# Comparing minibinder substitutions against shikimate kinase

The target is shikimate kinase: MKIFLIGYMGCGKSTKAKQLAHRLECPVIDLDAEIVSKTGKTIAEYFAEFGENGFRDYESEMLKTFDYPETCVVATGGGLPCFFDNMEWMNAHGETVYLQMEPAALVSRLHNRQKRPLIKDLNDEQLLEFIKEKLKERDPFYTKAKFIVDAFDLDGEKLEEAIKHN

The starting minibinder is: MTKREKIKAGLERRLAYLRAKRSYIGDYVKFLEQGPKDTLEQAKKALAAWFKVHKPVKAVEAILEKYFGGE

Predicted structure:
Amino acid sequence: MKIFLIGYMGCGKSTKAKQLAHRLECPVIDLDAEIVSKTGKTIAEYFAEFGENGFRDYESEMLKTFDYPETCVVATGGGLPCFFDNMEWMNAHGETVYLQMEPAALVSRLHNRQKRPLIKDLNDEQLLEFIKEKLKERDPFYTKAKFIVDAFDLDGEKLEEAIKHN
Amino acid sequence: MTKREKIKAGLERRLAYLRAKRSYIGDYVKFLEQGPKDTLEQAKKALAAWFKVHKPVKAVEAILEKYFGGE
């Protein structure tokens, strides 16, 4: 059983994937990390060299052709669900969980991340407007997930409970 | 097709183009956020470019709503 975690950046996908995988005693797969490993390029380098179309093509192929363990938790890139038939593919091949978070909460979490100094220097109002518009673009795809879970104050135990009983 | 229908269709095509461009720039800002801190000025330029496209998106949306809303 594959469990795909979906959501905008800053919603905690990587952390929640690790927590859920620990509770389920299964591997975690981070698709962005796998792209970096197989290409030898950061996501930014790949995007700069091959453009968005090139990246989205490769990302979709990786999603669909990766040799997944029988049971795993998969952290997806924030844009992945929004392209091609990727959302439909994930729903057909596993469970999908949208980690939903309000735009203001996303701004707050992104400000607290010291390894992203770029966001710390941005005007809060501009960042909020940018995130609101990006989420508006992506939310129609994210809400196709089989499970929609409030990411506020979420931990692995609550996440496991949400997918087992709903 | 009527003149009104042609005008609406032209605005819708322009909106689709602007939205695609805005989305592309937005994804590029995301990738710059994952880069080293010496990409800060590039990210500021990308976000500024995003807002330069975002403004006409909102303008065309407003025109379509005002003159063609409810059609």
């Amino acid at each position: 059983m594959k469990i795909f975690l979906i959501g905008y950046m800053g919603c905690g996908k990587s952390t929640k994937a690790k927590q859920l995988a620990h509770r389920l005693e299964c591997p975690v797969i981070d698709l962005d990390a796998e792209i970096v490993s197989k290409t030898g390029k950061t996501i930014a380098e790949y995007f700069a060299e091959f453009g968005e179309n090139g990246f989205r093509d490769y990302e979709s192929e990786m999603l669909k052709t990766f040799d997944y363990p029988e049971t795993c938790v998969v952290a997806t890139g924030g844009g992945l669900p929004c392209f091609f038939d990727n959302m439909e593919w994930m729903n057909a091949h596993g469970e999908t969980v949208y980690l939903q978070m309000e735009p203001a909460a996303l701004v707050s979490r992104l400000h607290n991340r010291q390894k992203r100094p770029l966001i710390k220097d941005l005007n809060d109002e501009q960042l909020l407007e940018f995130i609101k518009e990006k989420l508006k673009e992506r939310d129609p795809f994210y809400t196709k997930a089989k499970f929609i879970v409030d990411a506020f104050d979420l931990d692995g135990e609550k996440l496991e409970e949400a997918i087992k009983h709903n | 097709m009527t003149k009104r229908e042609k005008i609406k269709a032209g605005l819708e095509r322009r909106l689709a183009y602007l939205r695609a461009k805005r989305s592309y720039i937005g994804d590029y800002v995301k990738f710059l956020e994952q880069g080293p801190k010496d990409t800060l000025e590039q990210a500021k330029k990308a976000l500024a470019a995003w807002f330069k496209v975002h403004k006409p998106v909102k303008a065309v949306e407003a025109i379509l709503e005002k003159y063609f809303g409810g059609e």

All structures and binding effects described here are computed predictions, and none has been measured.

## 1. p.Gly26Leu

Binder Gly26, in helix 1, only grazes target Phe130 and Lys134. With leucine there, predicted affinity falls, and the starting design remains the parent. The mutant has no reliable modelled placement, so its contacts are unknown. Possibly the helix lies too close to the target to admit a bulky side chain.

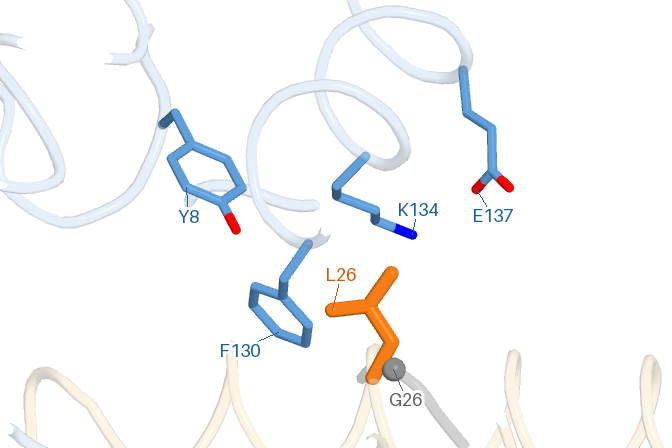
The p.Gly26Leu site, with the old residue in gray, the new one in orange, and target Tyr8, Phe130, Lys134 and Glu137 in blue. Dashes in these pictures mark polar contacts in a single prediction; the text follows the consensus of the predictions, so the two can differ.

## 2. p.Trp50Phe

Trp50, in binder helix 2, rests against target Phe130 and Glu133. Phenylalanine brings a predicted loss. No dependable complex emerges, but the smaller ring may cover this patch less well than tryptophan's broad indole.

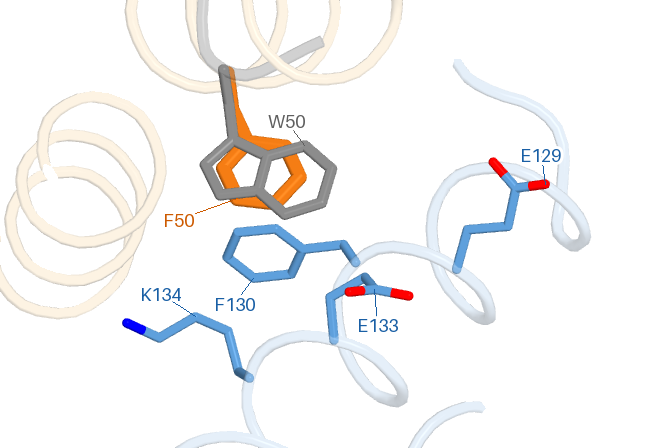
The p.Trp50Phe substitution beside target Glu129, Phe130, Glu133 and Lys134.

## 3. p.Arg22Lys/p.Ser23Asp

In binder helix 1, Arg22 forms salt bridges with target Glu133 and Glu137, while Ser23 hydrogen-bonds to that same Glu137. Predicted affinity falls when both are replaced. The mutant's position is uncertain. A shorter positive side chain and an added acid could each suit this acidic patch poorly, and this pair alone cannot separate them.

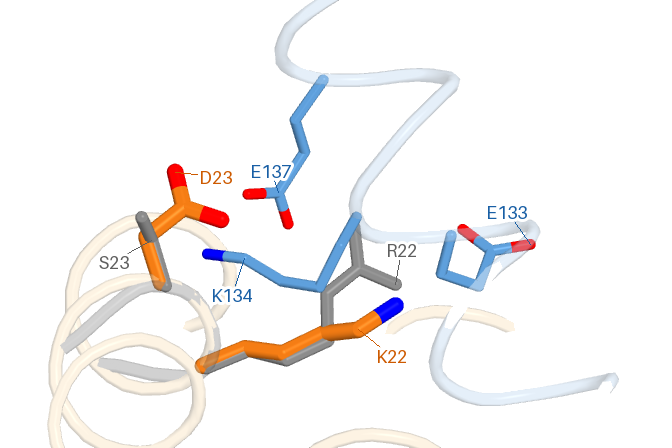
The p.Arg22Lys/p.Ser23Asp mutant overlaid on the parent's pose, near target Glu133, Lys134 and Glu137.

## 4. p.Trp50Met/p.His54Arg

Binder Trp50 covers target Phe130 and Glu133. One turn along helix 2, His54 hydrogen-bonds to target Glu129 and leans on Glu133. The double substitution gives a predicted loss, without a trustworthy binding geometry. Removing the indole is a plausible cause, as in mutant 2, although the arginine may contribute.

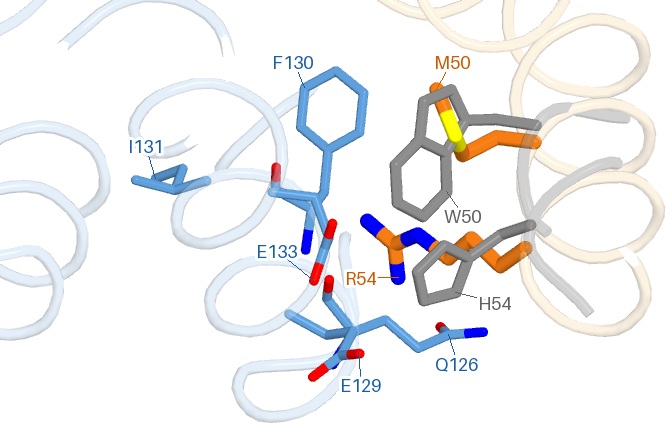
The p.Trp50Met/p.His54Arg mutant superimposed on the parent's pose, with target Glu129, Phe130 and Glu133.

## 5. p.Ser23Asp

Binder Ser23, the hydrogen-bond partner of target Glu137, now changes alone. Predicted affinity falls, so aspartate is unfavorable even with binder Arg22 intact. The complex is too uncertain to inspect, but a carboxylate normally cannot donate a hydrogen bond and would probably repel the glutamate.

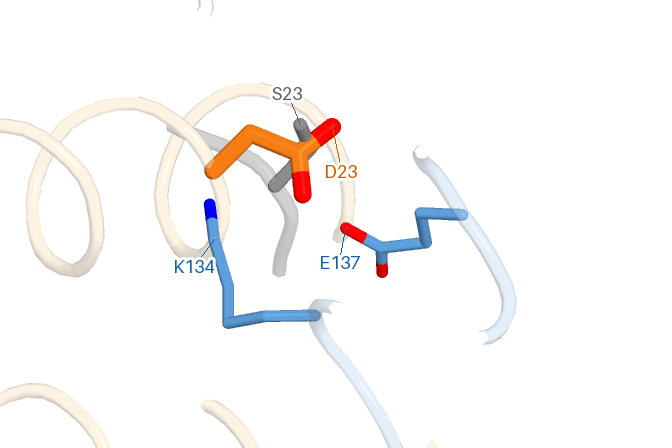
The p.Ser23Asp substitution next to target Lys134 and Glu137.

## 6. p.Asp27Phe/p.Phe51Leu

Asp27, in binder helix 1, forms salt bridges with target Arg56, Lys134 and Arg138, and also lies against the like-charged Glu52. Binder Phe51, in helix 2, contacts target Gln126 and Glu129. The result is a predicted loss, with no convincing placement. A nonpolar ring among charged residues could be costly, as could reduced packing at position 51.

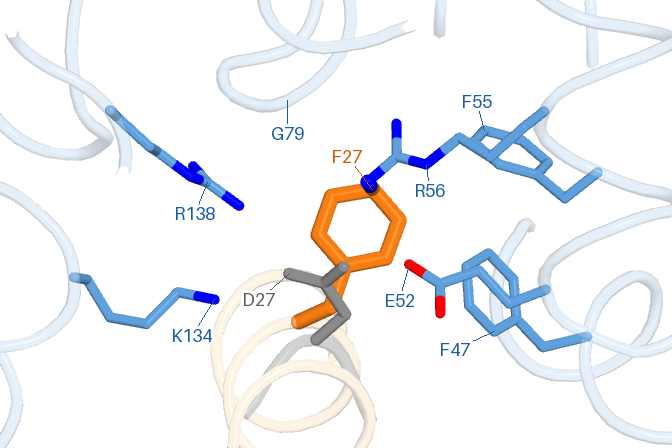
The p.Asp27Phe substitution among target Phe47, Glu52, Arg56, Lys134 and Arg138.

## 7. p.Ser23Gln

This mutant puts a longer, neutral side chain where binder Ser23 hydrogen-bonds to target Glu137. Predicted affinity falls, and the binding mode is unresolved. Since both glutamine and aspartate fare poorly, charge is unlikely to be the whole explanation. The site may need serine's short reach.

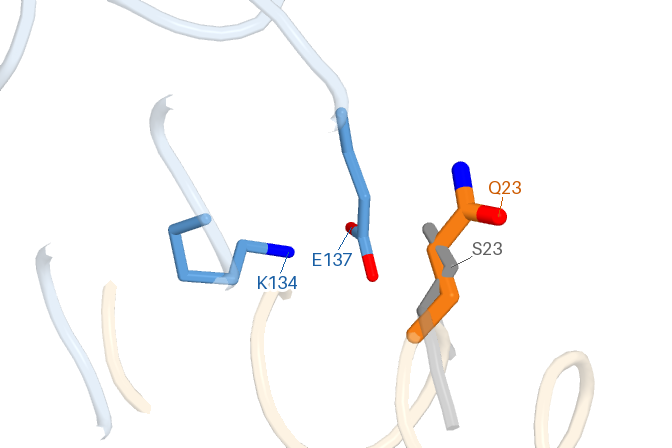
The p.Ser23Gln substitution with target Lys134 and Glu137.

## 8. p.Tyr28Glu/p.Lys37Ile

Tyr28, in binder helix 1, lies against target Phe47, whereas Lys37, in the binder's loop, has no consistent partner. Together the substitutions produce a predicted loss. New contacts cannot be assigned with confidence. Giving up aromatic packing is a likely cost, but the loop change is not tested separately.

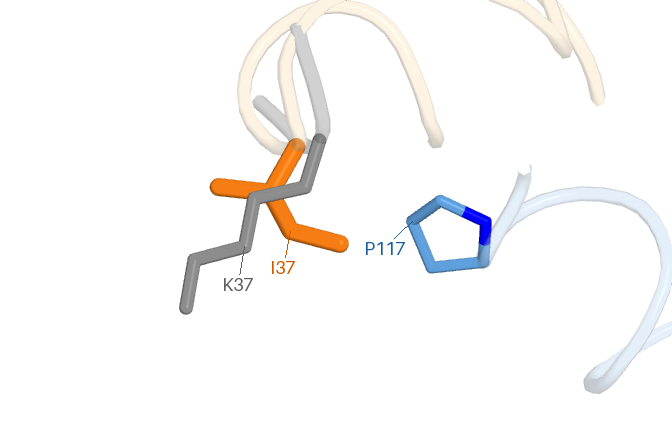
The p.Lys37Ile substitution near target Pro117, with the mutant overlaid on the parent's pose.

## 9. p.Lys30Ile

Lys30, in binder helix 1, touches target Met9 and holds its positive charge near target Arg138. Predicted affinity rises sharply with isoleucine, and this mutant becomes the parent.

Ile30 nestles against target Tyr8, Phe130 and Lys134. Elsewhere, binder Leu32 and Pro36 pick up target Ala44 and Thr42, respectively, while binder Asp27 stops packing against target Glu52. The likely benefit is relief of charge repulsion, together with a compact side chain that suits its aromatic neighbors.

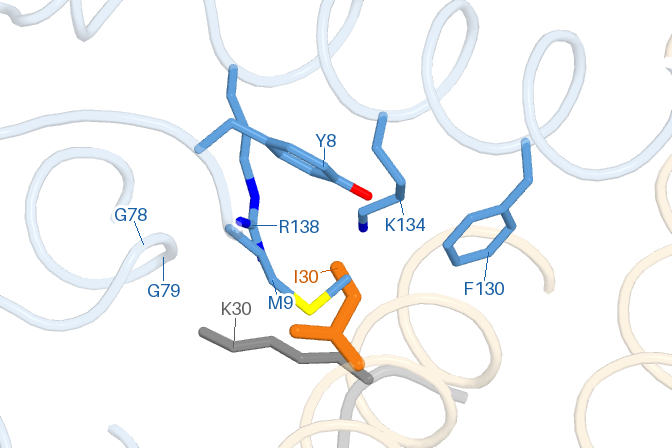
The p.Lys30Ile substitution surrounded by target Tyr8, Met9, Phe130, Lys134 and Arg138.

## 10. p.Arg22Tyr/p.Glu33Asp

In the new parent's helix 1, Arg22 pairs with target Glu133, and Glu33 lies against target Met9 and Leu118. The predicted loss is large.

Binder Tyr22 offers target Glu133 a hydrogen bond in place of the salt bridge. The shorter Asp33 only brushes target Met9 and Gln114, and binder Gln34 loses its contact with Met9. Weaker charge pairing and thinner packing may both matter.

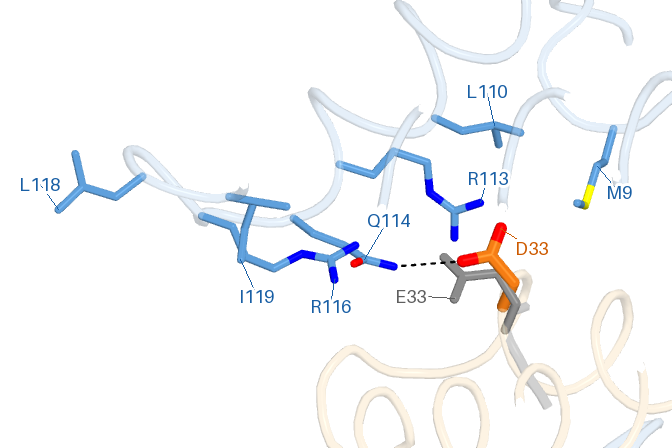
The p.Glu33Asp substitution near target Met9, Gln114 and Leu118.

## 11. p.Ala43Leu

Ala43, in binder helix 2, makes only glancing contact with target Leu118. Predicted affinity is essentially unchanged, so the parent stays. Leucine reaches target Arg116, but touching a flexible, charged side chain may be worth little.

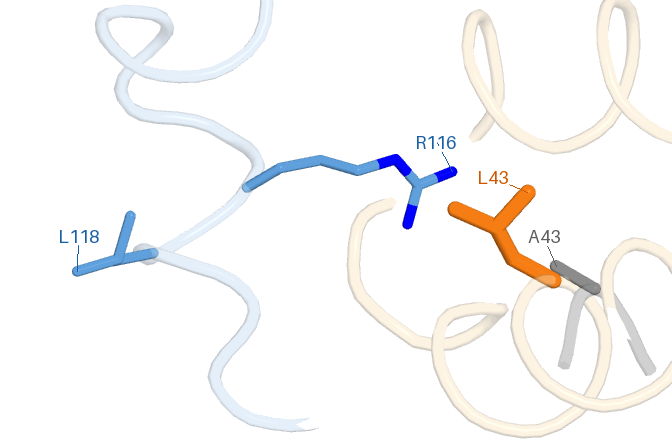
The p.Ala43Leu substitution beside target Arg116 and Leu118.

## 12. p.Asp27Tyr/p.Ile30Glu

Binder Asp27 touches target Phe47 and pairs with Arg56, Lys134 and Arg138. Binder Ile30 sits against target Tyr8, Phe130 and Lys134. Predicted affinity falls steeply when both change.

Tyr27 contacts target Phe47, Arg56, Phe83 and Arg138 without salt bridges. Glu30 hydrogen-bonds to target Tyr8, touches Met9 and Phe130, and pairs with Arg138. Meanwhile, binder Ser23 and Leu32 lose their contacts with target Glu137 and Ala44. The bulky ring may displace the helix, or burying glutamate may cost more than its new bonds repay.

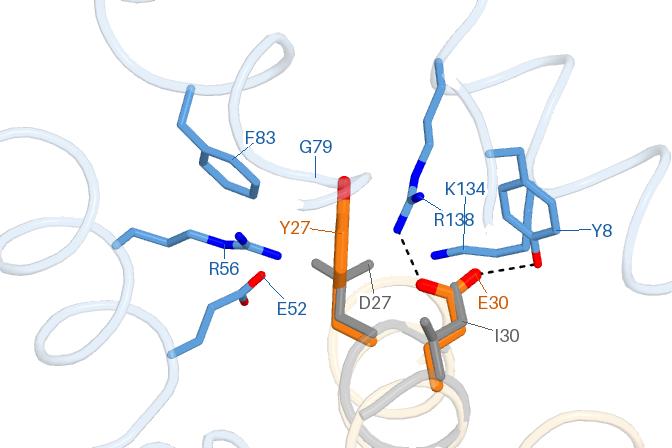
The p.Asp27Tyr/p.Ile30Glu pair among target Tyr8, Arg56, Phe83, Lys134 and Arg138.

## 13. p.Arg22Lys

Binder Arg22 forms a salt bridge with target Glu133, and lysine preserves the charge. The outcome is a predicted loss. The bridge survives and binder Lys44 gains contact with target Leu118, but binder Ser23 loses its hydrogen bond to target Glu137. Arginine's longer, forked side chain may hold this polar patch in better alignment.

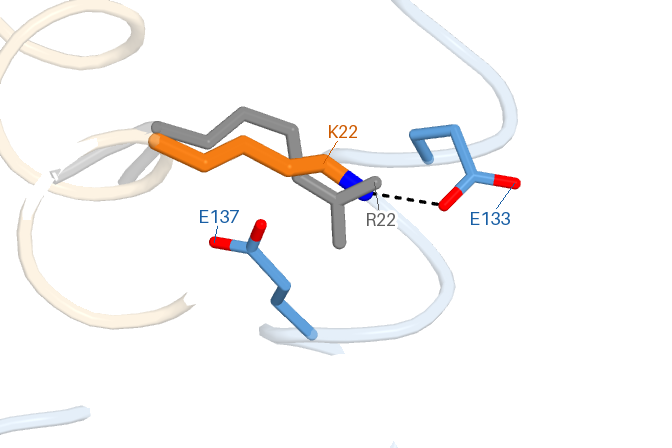
The p.Arg22Lys substitution facing target Glu133 and Glu137.

## 14. p.Lys44Asn

Lys44, in binder helix 2, makes a salt bridge with target Asp121. There is no clear predicted gain or loss, and the parent keeps lysine. Asn44 gives up the bridge and merely skims target Ile119, suggesting that this ion pair contributes little.

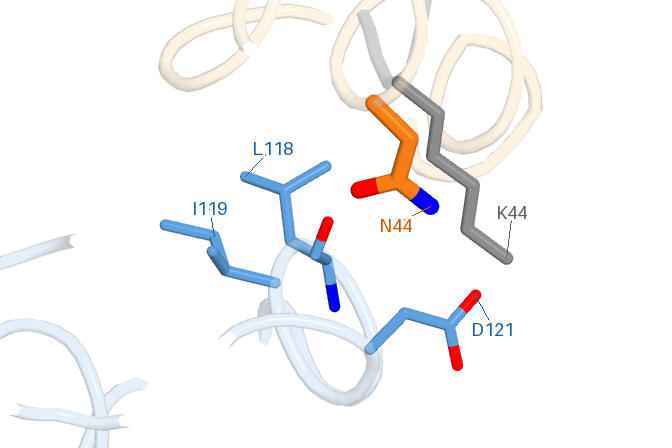
The p.Lys44Asn substitution with target Leu118, Ile119 and Asp121.

## 15. p.Leu40Lys

Leu40, also in binder helix 2, contacts target Pro117. Predicted affinity holds about level, and the substitution is not carried forward. Lys40 forms a salt bridge with target Asp121 instead, apparently exchanging one modest interaction for another.

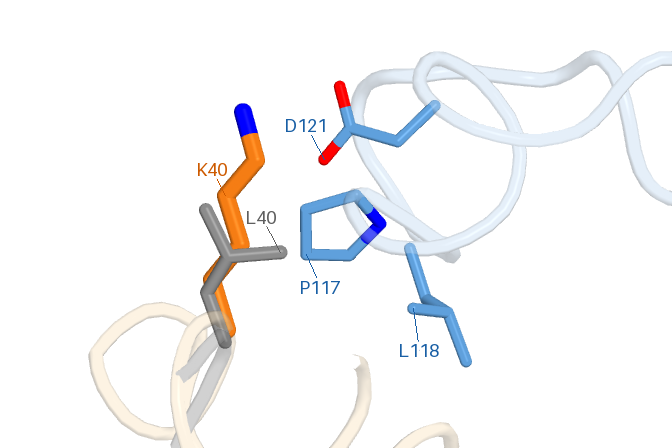
The p.Leu40Lys substitution alongside target Pro117, Leu118 and Asp121.

## 16. p.Glu33Leu

Binder Glu33, near the end of helix 1, lies against target Met9 and Leu118. Leucine delivers a predicted gain, making this mutant the parent. Leu33 retains only the Met9 contact, so added contacts do not explain the result. It is probably cheaper to shield leucine from water than a carboxylate beside these nonpolar residues.

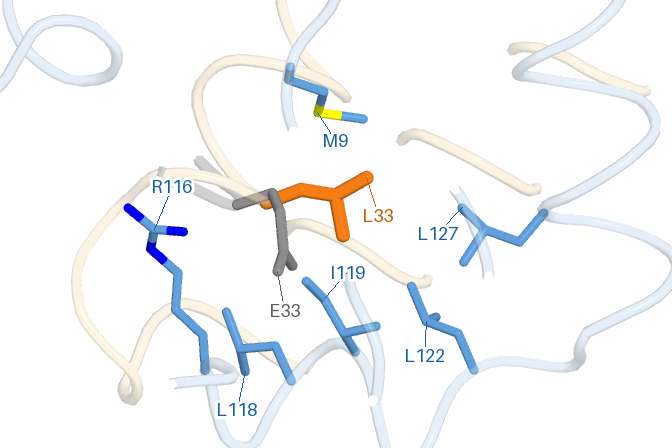
The p.Glu33Leu substitution near target Met9, Leu118, Ile119 and Leu122.

## 17. p.Phe31Leu

Phe31, in binder helix 1, fits against target Ile43, Ala44, Phe47 and Phe55. Predicted affinity hardly moves, and phenylalanine stays. Leu31 misses Phe55 but keeps the rest of that patch, which seems to accept hydrophobic bulk without requiring a ring.

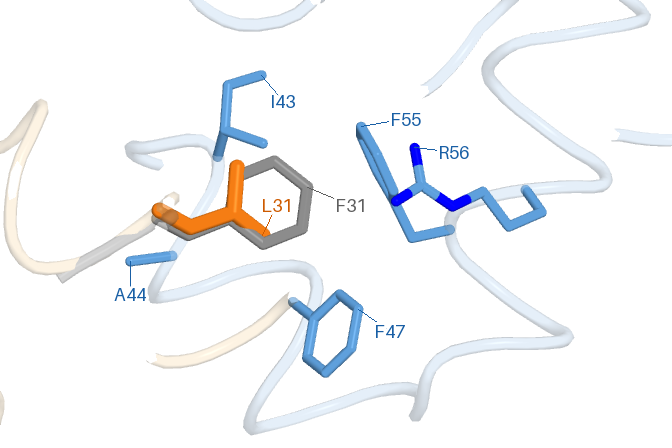
The p.Phe31Leu substitution against target Ile43, Ala44, Phe47 and Phe55.

## 18. p.Ile30Thr/p.Gly35Asp

Binder Ile30 now contacts target Tyr8, Met9, Phe130 and Lys134, while Gly35, in the binder's loop, has no stable partner. Predicted affinity rises, and both substitutions enter the parent.

Thr30 keeps packing against target Tyr8 and Met9 and adds a hydrogen bond to Tyr8. Asp35 hydrogen-bonds to target Thr42 and touches Ala44. Binder Lys37 also engages, contacting target Thr42 and forming a salt bridge with Glu45. The gain could come from the paired hydroxyl, the anchored loop or both.

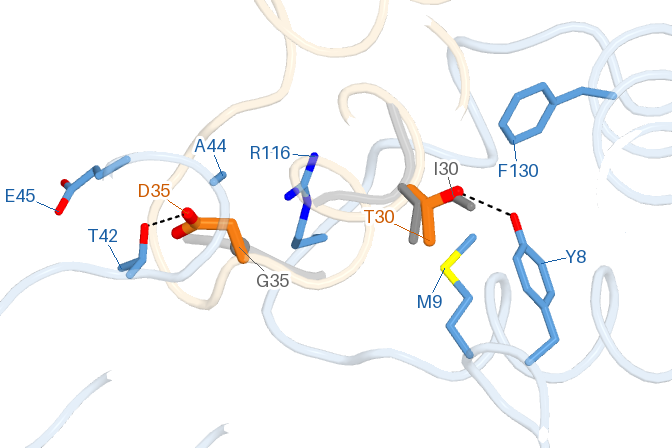
The p.Ile30Thr/p.Gly35Asp pair with target Tyr8, Met9, Thr42, Ala44 and Glu45.

## 19. p.Asp27Asn

Binder Asp27 still touches target Phe47 and pairs with Arg56, Lys134 and Arg138, close to the acidic Glu52. Predicted affinity stays about the same, so the parent is retained. Asn27 keeps the Phe47 contact and hydrogen-bonds to target Glu52, Lys134 and Arg138. Those bonds and reduced repulsion may offset the lost salt bridges.

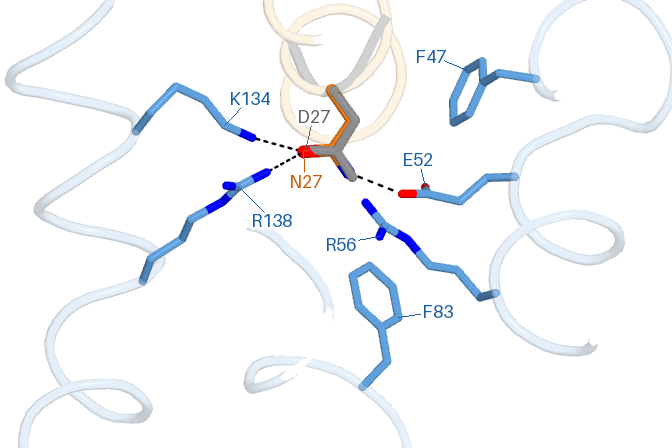
The p.Asp27Asn substitution among target Phe47, Glu52, Arg56, Lys134 and Arg138.

## What the target wants from a binder

The best design is mutant 18, which carries p.Lys30Thr/p.Glu33Leu/p.Gly35Asp relative to the start. It shows a large predicted gain overall and a confidently modelled interface.

Its sequence is: MTKREKIKAGLERRLAYLRAKRSYIGDYVTFLLQDPKDTLEQAKKALAAWFKVHKPVKAVEAILEKYFGGE

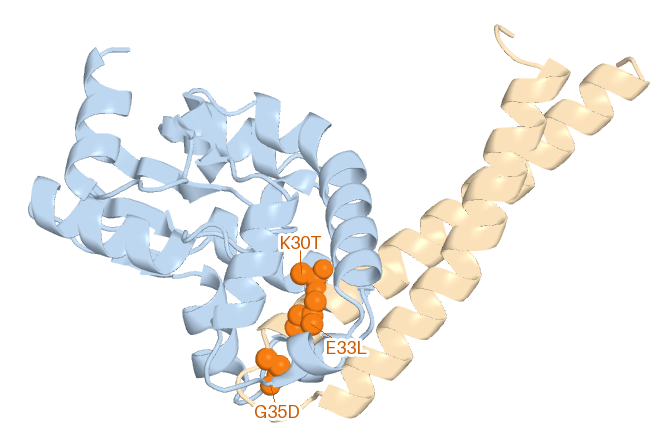
The whole final complex, with the target in pale blue, the binder in pale orange, and side chains that differ from the start as orange spheres.

The predictions favor uncharged side chains where binder helix 1 meets target Tyr8 and Met9. Position 30 suits a compact, branched residue, either isoleucine or threonine, the latter tested only alongside Asp35. Position 33 prefers leucine to glutamate. In the adjoining loop, binder Asp35 and Lys37 supply polar partners for target Thr42 and Glu45.

Opposite target Glu133 and Glu137, the favored binder residues are Arg22 and Ser23. Position 27 accepts a short polar side chain, aspartate or asparagine. Hydrophobic packing comes from binder Trp50 over target Phe130, and from binder Tyr28 and either phenylalanine or leucine at 31 around target Phe47. The substitutions tried at binder positions 40, 43 and 44 make little predicted difference.

The predictions argue against leucine at binder position 26, lysine at 22 or 30, and enlarging Ser23 or shrinking Trp50. Aromatic rings at 27 and glutamate at 28 or 30 also look risky, although that evidence comes only from double substitutions.